A tryptophan stands on a glycine-rich loop of the target, a glyoxalase-like domain-containing protein from Nocardiopsis. Around it lies a site that mixes hydrophobic side chains with several aspartates.

Target sequence: MHLDALAIEADDPTALARFWSRALEAPALDRGPFGIEIATPVVSLLLVSACPSPSDRDHDQVTRIHLDLDGGHDHHAHAERLVTLGAERRDIGQGDAPWEVLADPEGNLFCVMPGSRYEGVGPALGSVPVDCARPEVDRNFWAGVLGWAPVDVHGRGLRHPDGGGFVLQFCDELAPKPPGVRNSLTPVLRSGPGEVDPRTRLTDLGARPVESERGSPWRVFADPSGNEFRIPAR

Starting binder, an 86-residue helical minibinder: MESDEERIEKLKRHFERREDKMGATPLRYVIKSVFRYLQYYGASEDLIEIVIEYAKAIRNVTDEDEIKDLIMEMFNKLLERLKEEE

Modelled complex:
Amino acid sequence: MHLDALAIEADDPTALARFWSRALEAPALDRGPFGIEIATPVVSLLLVSACPSPSDRDHDQVTRIHLDLDGGHDHHAHAERLVTLGAERRDIGQGDAPWEVLADPEGNLFCVMPGSRYEGVGPALGSVPVDCARPEVDRNFWAGVLGWAPVDVHGRGLRHPDGGGFVLQFCDELAPKPPGVRNSLTPVLRSGPGEVDPRTRLTDLGARPVESERGSPWRVFADPSGNEFRIPAR
Amino acid sequence: MESDEERIEKLKRHFERREDKMGATPLRYVIKSVFRYLQYYGASEDLIEIVIEYAKAIRNVTDEDEIKDLIMEMFNKLLERLKEEE
Repeated sequence: MHLDALAIEADDPTALARFWSRALEAPALDRGPFGIEIATPVVSLLLVSACPSPSDRDHDQVTRIHLDLDGGHDHHAHAERLVTLGAERRDIGQGDAPWEVLADPEGNLFCVMPGSRYEGVGPALGSVPVDCARPEVDRNFWAGVLGWAPVDVHGRGLRHPDGGGFVLQFCDELAPKPPGVRNSLTPVLRSGPGEVDPRTRLTDLGARPVESERGSPWRVFADPSGNEFRIPAR
Repeated sequence: MESDEERIEKLKRHFERREDKMGATPLRYVIKSVFRYLQYYGASEDLIEIVIEYAKAIRNVTDEDEIKDLIMEMFNKLLERLKEEE
């Protein structure tokens, strides 16, 4: 299978899409029941409608996967641009760290990293940290699912084998995932050419099916650490 | 150029100034911030392993004072390890 998008649950997908489209300098595309896609060259963001009740979303969501944006040659200026677009700076105990911590207009935390990968170019996704109960188990699971190559982030990273794009970083979770709570950011997978039935392969690798809403366009699975990911129902 | 010891001392002082203003969730993120800081500056694997040890130690701890004590213990262990390198 391959990684098709990173889905973000939103109370107002249209408004959040305007922020991310401007932040990433990428077009917003209507995908009907699947949501609004922010089409970047590396990986799309997919903004999906949250649960019907805001109280259910507040009660039933947690951030275990977040975005690290490459800030280019002046990541403070890049962070300031994102603030003018509607982000807010957050202090979560980072101190004198060289990166910026921001929240999008719906409060999703993300980072703007000091970057040297791209000379004077616009926003890029640098990495996606994933909180894991057992990071090496999840790394092996995702390597088996995606066929991505290891990156030496203390034995805890994967990158697309072509060497471009971002790094998945598998991190020790700071607390157990609460039971019955869904992640606000989830990978979206799609079958490659000639894949007949990915569900058997996913469960053989250690995924577990998760109950979806009736009529949902998604089948949902959990990885070995309980982090949800999605595939199209059809 | 700052040494790893100077960097860790700065993070420790920042934590000491702010810990009484932080709830349990922000306190947990201090460990993740230290991990990413050391990783960004290319710290040795044994320093990274100390931070991972404390990430695991706080995983099931809910008491804020106990979390603060573990974070302070982590900083002191990191600094002690850096002194042993000289």

All structures and binding effects described here are predicted by computation, and none has been measured. Every mutation is in the binder, and each design is compared with the parent sequence, the best one found up to that point.

## Design 1: R28K/Y40V

Both positions lie on the binder's second helix. Arg28 hydrogen-bonds to the backbone of target Leu174 and rests against Leu174 and Ala175, while Tyr40 covers target Pro98 and Pro114. The design scores far below the parent sequence, and no reliable binding pose emerges. Valine may be too short to span the prolines, but its effect cannot be separated from that of the lysine.

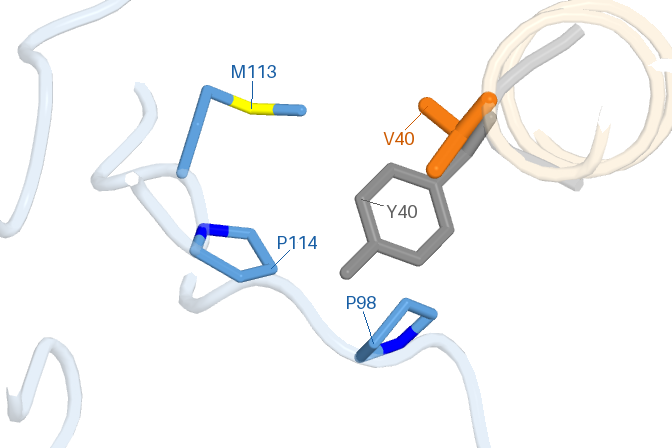
Y40V beside target Pro98, Met113 and Pro114, with the old side chain in gray, the new one in orange and target residues in blue. The close-ups each come from a single predicted structure, whose polar contacts are dashed; the discussion ignores those that don't recur across predictions.

## Design 2: T25V/F35Y

Neither Thr25 nor Phe35, both on helix 2, has a stable contact with the target. The double mutant is a far better predicted binder and becomes the parent sequence. Val25 lies against target Asp60. Tyr35 meets target Asp172 and Leu174 and forms hydrogen bonds with Asp172, including its backbone, while binder Arg28 lets go of Leu174 and Ala175. The added hydroxyl plausibly anchors the ring at the target's strand, although the valine may share the credit.

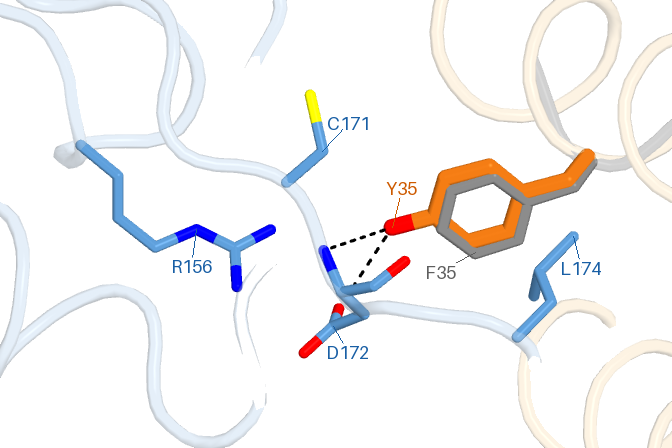
F35Y with target Arg156, Cys171, Asp172 and Leu174.

## Design 3: L11F/R36L

Leu11, on helix 1, only grazes the target loop from Gly93 to Gly95. Arg36, on helix 2, forms a salt bridge with target Asp68, hydrogen-bonds to His66 and lies against Trp99. By the score, this pair is far inferior. Phe11 settles against target Gly93 and Gln94, and Leu36 retains only the tryptophan contact. Leucine can imitate the hydrocarbon stem of arginine but not its charged tip, which probably accounts for some of the loss.

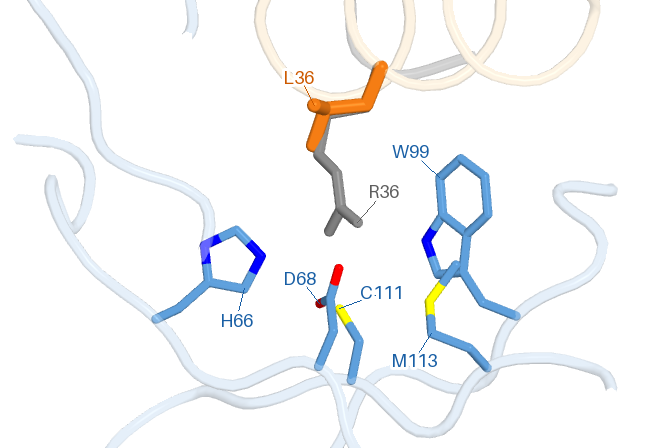
R36L among target His66, Asp68, Trp99, Cys111 and Met113.

## Design 4: R18F/K56R

Arg18, in the loop after helix 1, pairs with target Asp91, and Lys56 on helix 3 brushes target Leu174. The result falls far below the parent sequence in score. Phe18 leans on target Ile92, Arg56 finds no lasting partner, and binder Val25 leaves Asp60. The new hydrophobic contact seems a poor exchange for the salt bridge.

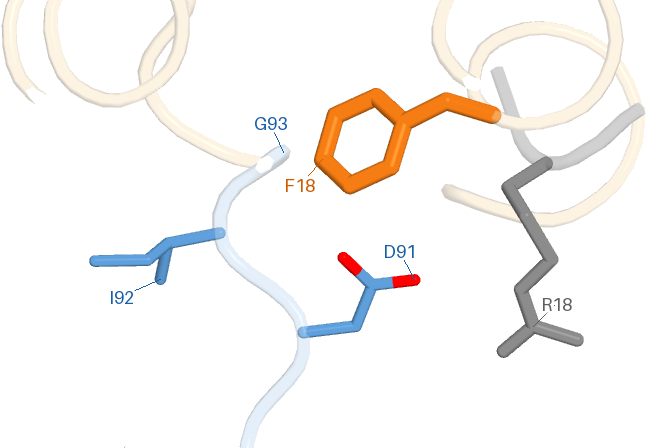
R18F near target Asp91, Ile92 and Gly93.

## Design 5: Y35D/Y40I

In the parent sequence, Tyr35 engages target Asp172 and Leu174, and Tyr40 rests on target Pro98 and Trp99. Replacing both gives a much poorer predicted binder. The pose shifts, with Ile40 meeting target Trp99, Met113 and Pro114 and Asp35 making no persistent contact. Aspartate lacks the reach and surface of the ring, and its charge is likely unwelcome near Asp172.

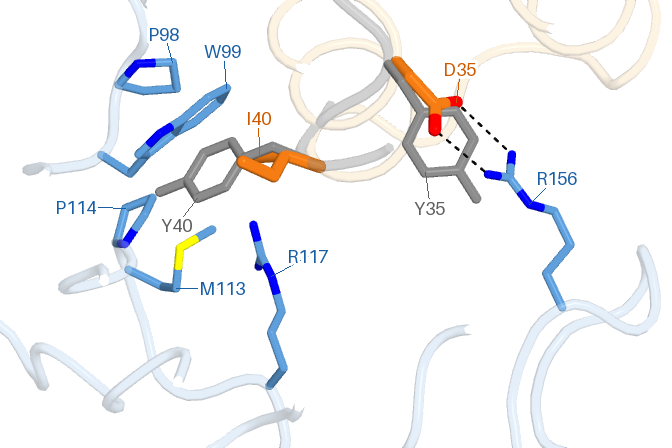
Y40I and Y35D with target Pro98, Trp99, Met113, Pro114, Arg117 and Arg156.

## Design 6: R36G/Y41R

These mutations remove the contacts of Arg36 with target His66 and Asp68 and replace Tyr41, which sits against target Pro98 late in helix 2. The design scores below the parent sequence. Gly36 hardly reaches Trp99, and Arg41 has no regular partner. Binder Arg7 gains a salt bridge to target Asp96 as binder Lys10 loses one. The missing contacts at both mutated positions, along with glycine's tendency to loosen helices, could explain the decline.

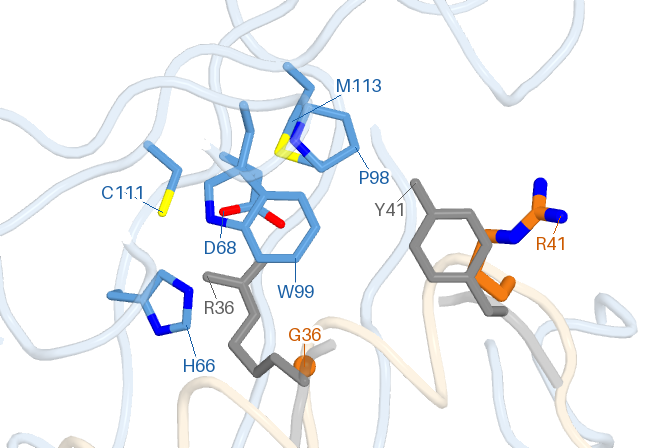
R36G and Y41R beside target His66, Asp68, Pro98, Trp99, Cys111 and Met113.

## Design 7: Y29M/R36I

Tyr29, on helix 2, nestles among target Val62, Ile92 and Leu109 and hydrogen-bonds to Thr63, including its backbone. Arg36 is again the partner of target Asp68. This combination is inferior by the score. Met29 touches target Asp60, Ile92 and Leu109, and Ile36 touches Trp99. Both keep hydrophobic contact but give up their polar bonds, suggesting that packing alone is not enough here.

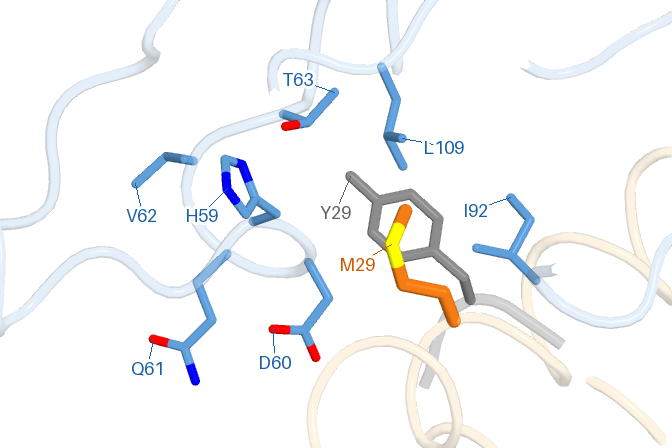
Y29M among target Asp60, Val62, Thr63, Ile92 and Leu109.

## Design 8: Y29H/Y35Q

Smaller polar residues replace the tyrosines that bond to target Thr63 and Asp172. Predicted binding is far poorer. His29 keeps only target Ile92, and Gln35 holds no steady contact. Both can form hydrogen bonds in principle, but they apparently cannot place a polar group where tyrosine does while covering the same hydrophobic surface.

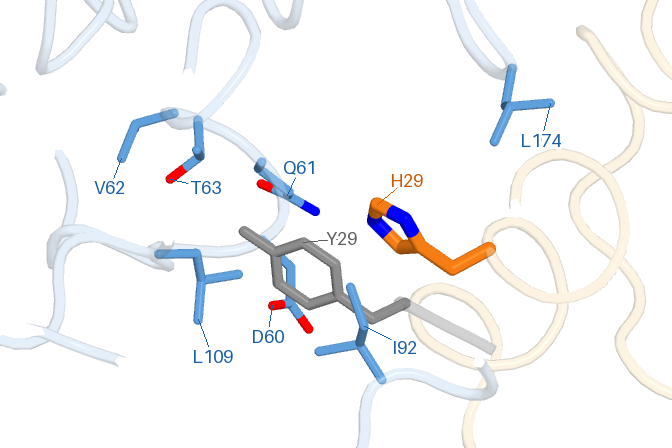
Y29H near target Val62, Thr63, Ile92, Leu109 and Leu174.

## Design 9: H14Q/R18E

His14, on helix 1, hydrogen-bonds to target Asp91 and lies over Gly93 and Gly95. Arg18 forms a salt bridge with the same aspartate. The variant scores far below the parent sequence, and its position on the target is too uncertain to assign contacts. Glutamate at position 18 would turn attraction to Asp91 into repulsion, a reasonable but unproven cause.

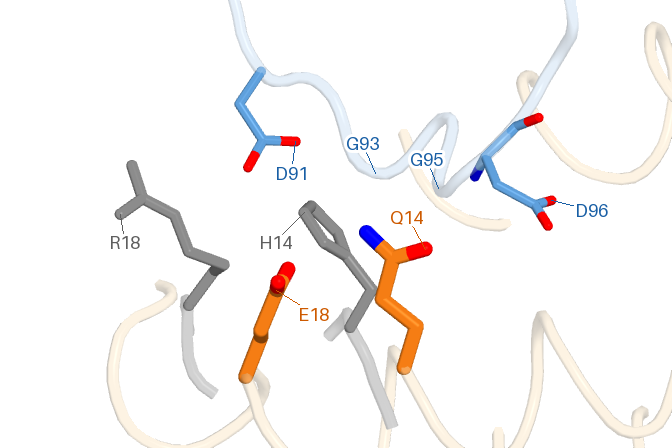
H14Q and R18E by target Asp91, Gly93, Gly95 and Asp96.

## Design 10: H14F/Y40F

Phenylalanine replaces both His14, the partner of target Asp91, and Tyr40, which lies on target Pro98 and Trp99. The score marks this design as far inferior. Phe14 still covers the target glycines but cannot hydrogen-bond to Asp91. Phe40 extends its contacts to target Met113, Pro114 and Arg117, so the contacts reveal no fault at that position. The lost bond from helix 1 may contribute, and broader contact evidently does not guarantee a better score.

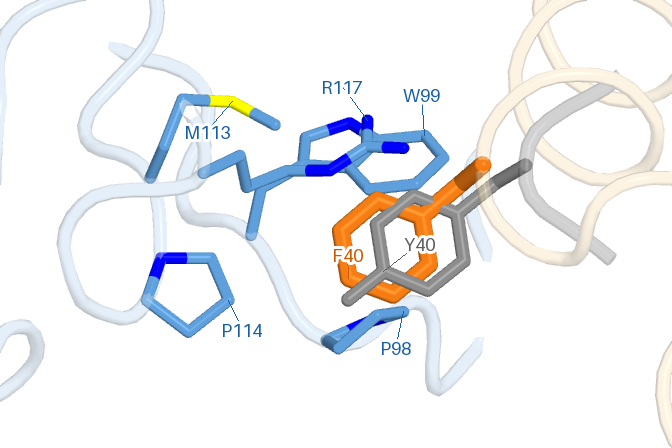
Y40F with target Pro98, Trp99, Met113, Pro114 and Arg117.

## Design 11: L11V/K56H

Both original residues are peripheral, with Leu11 skimming target Gly93 to Gly95 and Lys56 skimming target Leu174. The design is a far poorer predicted binder and yields no dependable pose. Such light contacts do not explain so large a change.

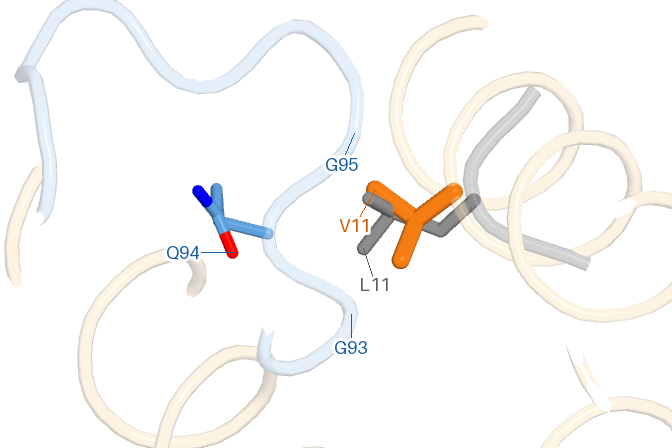
L11V beside target Gly93, Gln94 and Gly95.

## Design 12: R18H/V25L

Arg18 supplies a salt bridge to target Asp91, and Val25 rests against target Asp60. With these replaced, the score drops far below that of the parent sequence. His18 scarcely meets Asp91, Leu25 has no consistent contact, and binder Tyr29 and Lys32 each lose a hydrogen bond to target Thr63. Histidine is shorter than arginine and mostly uncharged, while leucine may fit less well at the start of helix 2.

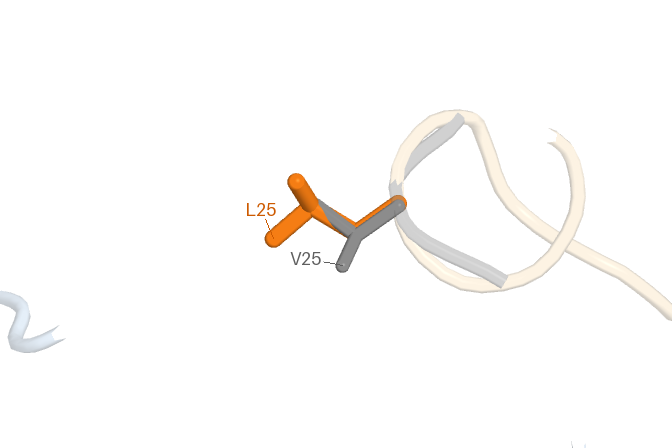
V25L, with no target residue close enough to be drawn.

## Design 13: H14Q/V25T

Glutamine again replaces His14, next to target Asp91, and Val25, next to target Asp60, reverts to threonine. This design is far inferior by the score, with no trustworthy pose. Threonine resembles valine in shape, so the result hints that a nonpolar side chain matters at position 25, though H14Q clouds the comparison.

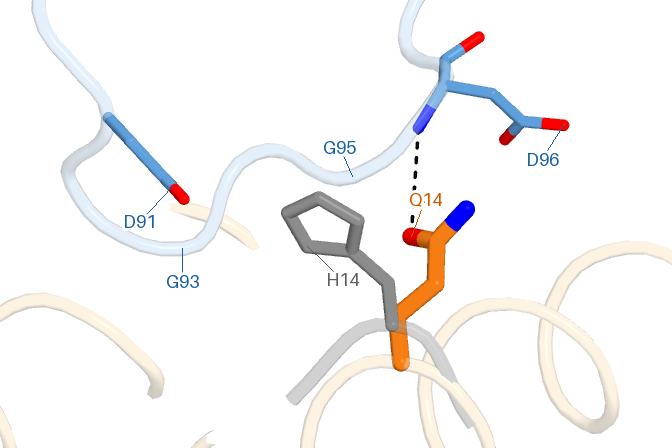
H14Q near target Asp91, Gly93, Gly95 and Asp96.

## Design 14: V25Q/R36S

Neutral polar residues replace Val25, on target Asp60, and Arg36, on target His66, Asp68 and Trp99. A much poorer predicted binder results. Gln25 makes no stable contact, Ser36 touches only Trp99, and binder Tyr29 loses target Val62 and the Thr63 backbone. Like the other replacements for Arg36, serine offers Asp68 no countercharge, which is probably part of the cost.

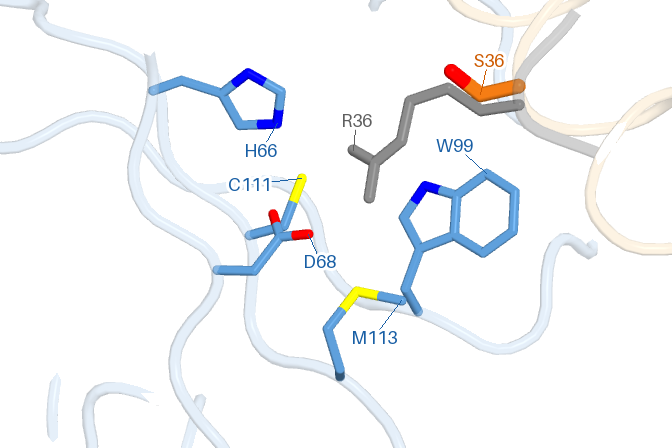
R36S among target His66, Asp68, Trp99, Cys111 and Met113.

## Design 15: H14Q/R28L

His14 bonds to target Asp91, while Arg28 now makes only glancing contact with target Val62. The design scores about level with the parent sequence, which is retained. Gln14 hydrogen-bonds to the backbone of target Gly95, and Leu28 fits against target Val62 and Ala175. Either glutamine is tolerated here or the leucine offsets its cost. H14Q therefore cannot simply be blamed for designs 9 and 13.

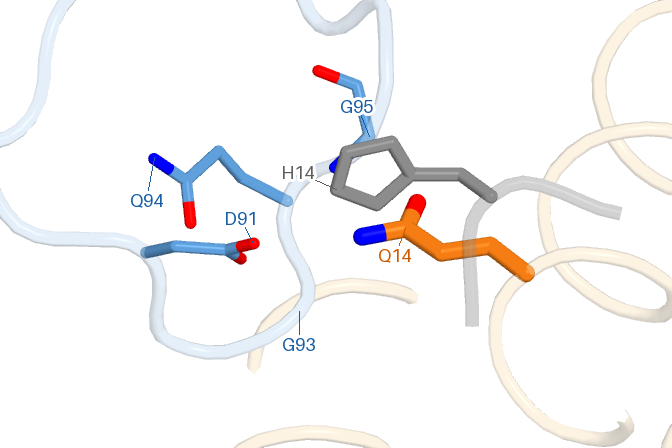
H14Q with target Asp91, Gly93, Gln94 and Gly95.

## Design 16: R28L/E45Y

Leucine again replaces Arg28 at the edge of target Val62, this time with a mutation of Glu45, a helix 3 residue without steady target contact. The design is superior by the score and becomes the parent sequence. Leu28 presses against Val62, binder Ile31 gains target Leu174, and binder Leu11 and Ser33 gain target Gln94. Leucine plausibly suits this hydrophobic patch better than arginine does. Tyr45 forms no lasting contact, but an indirect contribution remains possible.

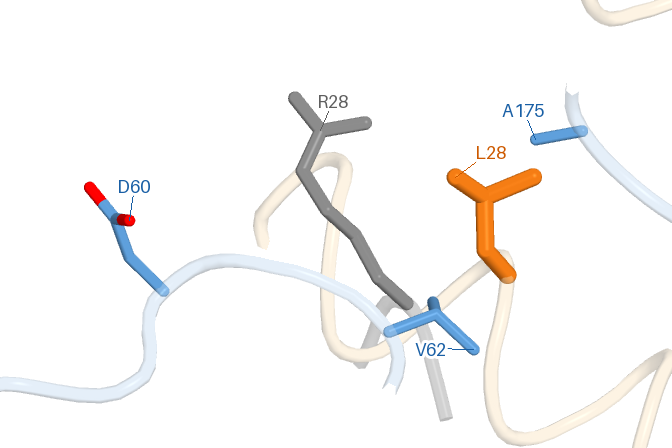
R28L near target Asp60, Val62 and Ala175.

## Design 17: P26K/L79I

Pro26, early in helix 2, is only just in touch with target Ile92, and Leu79 on helix 4 has no regular target contact. The variant scores above the parent sequence, and both mutations are kept. Lys26 is as marginal to the interface as the proline, Ile79 gains no partner, and a few contacts elsewhere disappear, including that of binder Val25 with target Asp60. The contacts do not account for the improvement, which may arise within the binder's own fold.

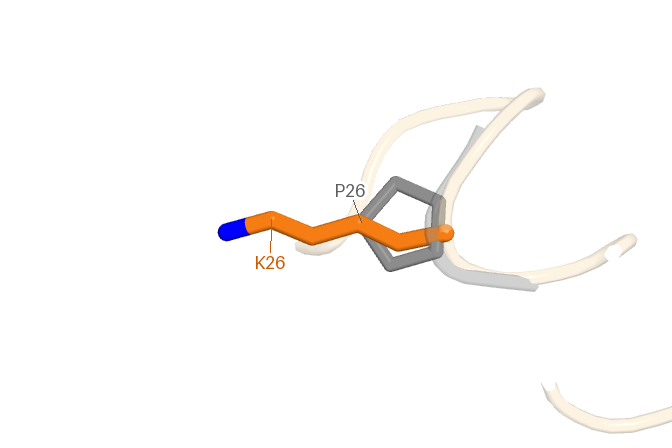
P26K, with no target residue near enough to be drawn.

## What the target favors

Design 17 is the best overall. It carries T25V/P26K/R28L/F35Y/E45Y/L79I, scores far above the starting binder and has a confidently predicted interface.

Final sequence: MESDEERIEKLKRHFERREDKMGAVKLLYVIKSVYRYLQYYGASYDLIEIVIEYAKAIRNVTDEDEIKDLIMEMFNKLIERLKEEE

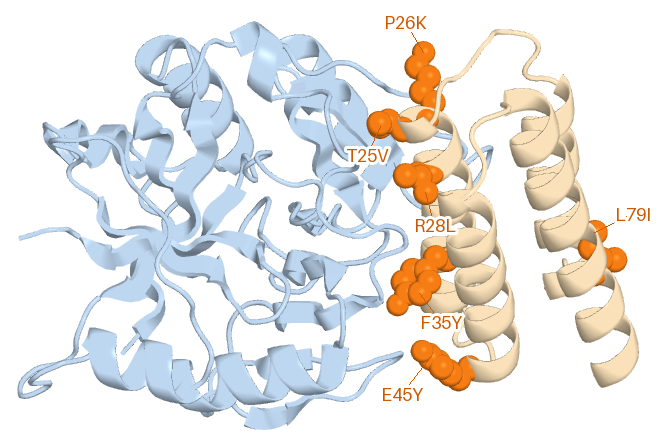
The final complex, with the target in pale blue, the binder in pale orange and side chains that differ from the start as orange spheres.

Because mutations came in pairs, preferences at single positions are inferences. The predictions favor an interface carried by helix 2, with side chains that combine packing and polar bonds. Binder Tyr29 serves the target's Val62, Ile92 and Leu109 patch and bonds to Thr63, while Tyr35 joins target Asp172 and Leu174. Binder Lys32 and Arg36 supply positive charge to target Asp131 and Asp68. Around target Pro98 and Trp99, the favored arrangement is binder Tyr37, Tyr40 and Tyr41.

At the start of that helix, the predictions favor nonpolar residues: a compact valine at position 25, finally resting on target Gln61, and leucine at 28 against target Val62 and Ala175. On helix 1, Lys10 pairs with target Asp96, and position 14 appears to suit a hydrogen-bonding residue, preferably histidine. Arg18 is worth keeping, since every design that replaces it scores far lower, although its salt bridge is not among the final contacts.

The predictions argue against removing the charge at position 36, replacing the tyrosines at 29, 35 and 40, putting polar or larger residues at 25, and placing acidic side chains opposite the target's aspartates.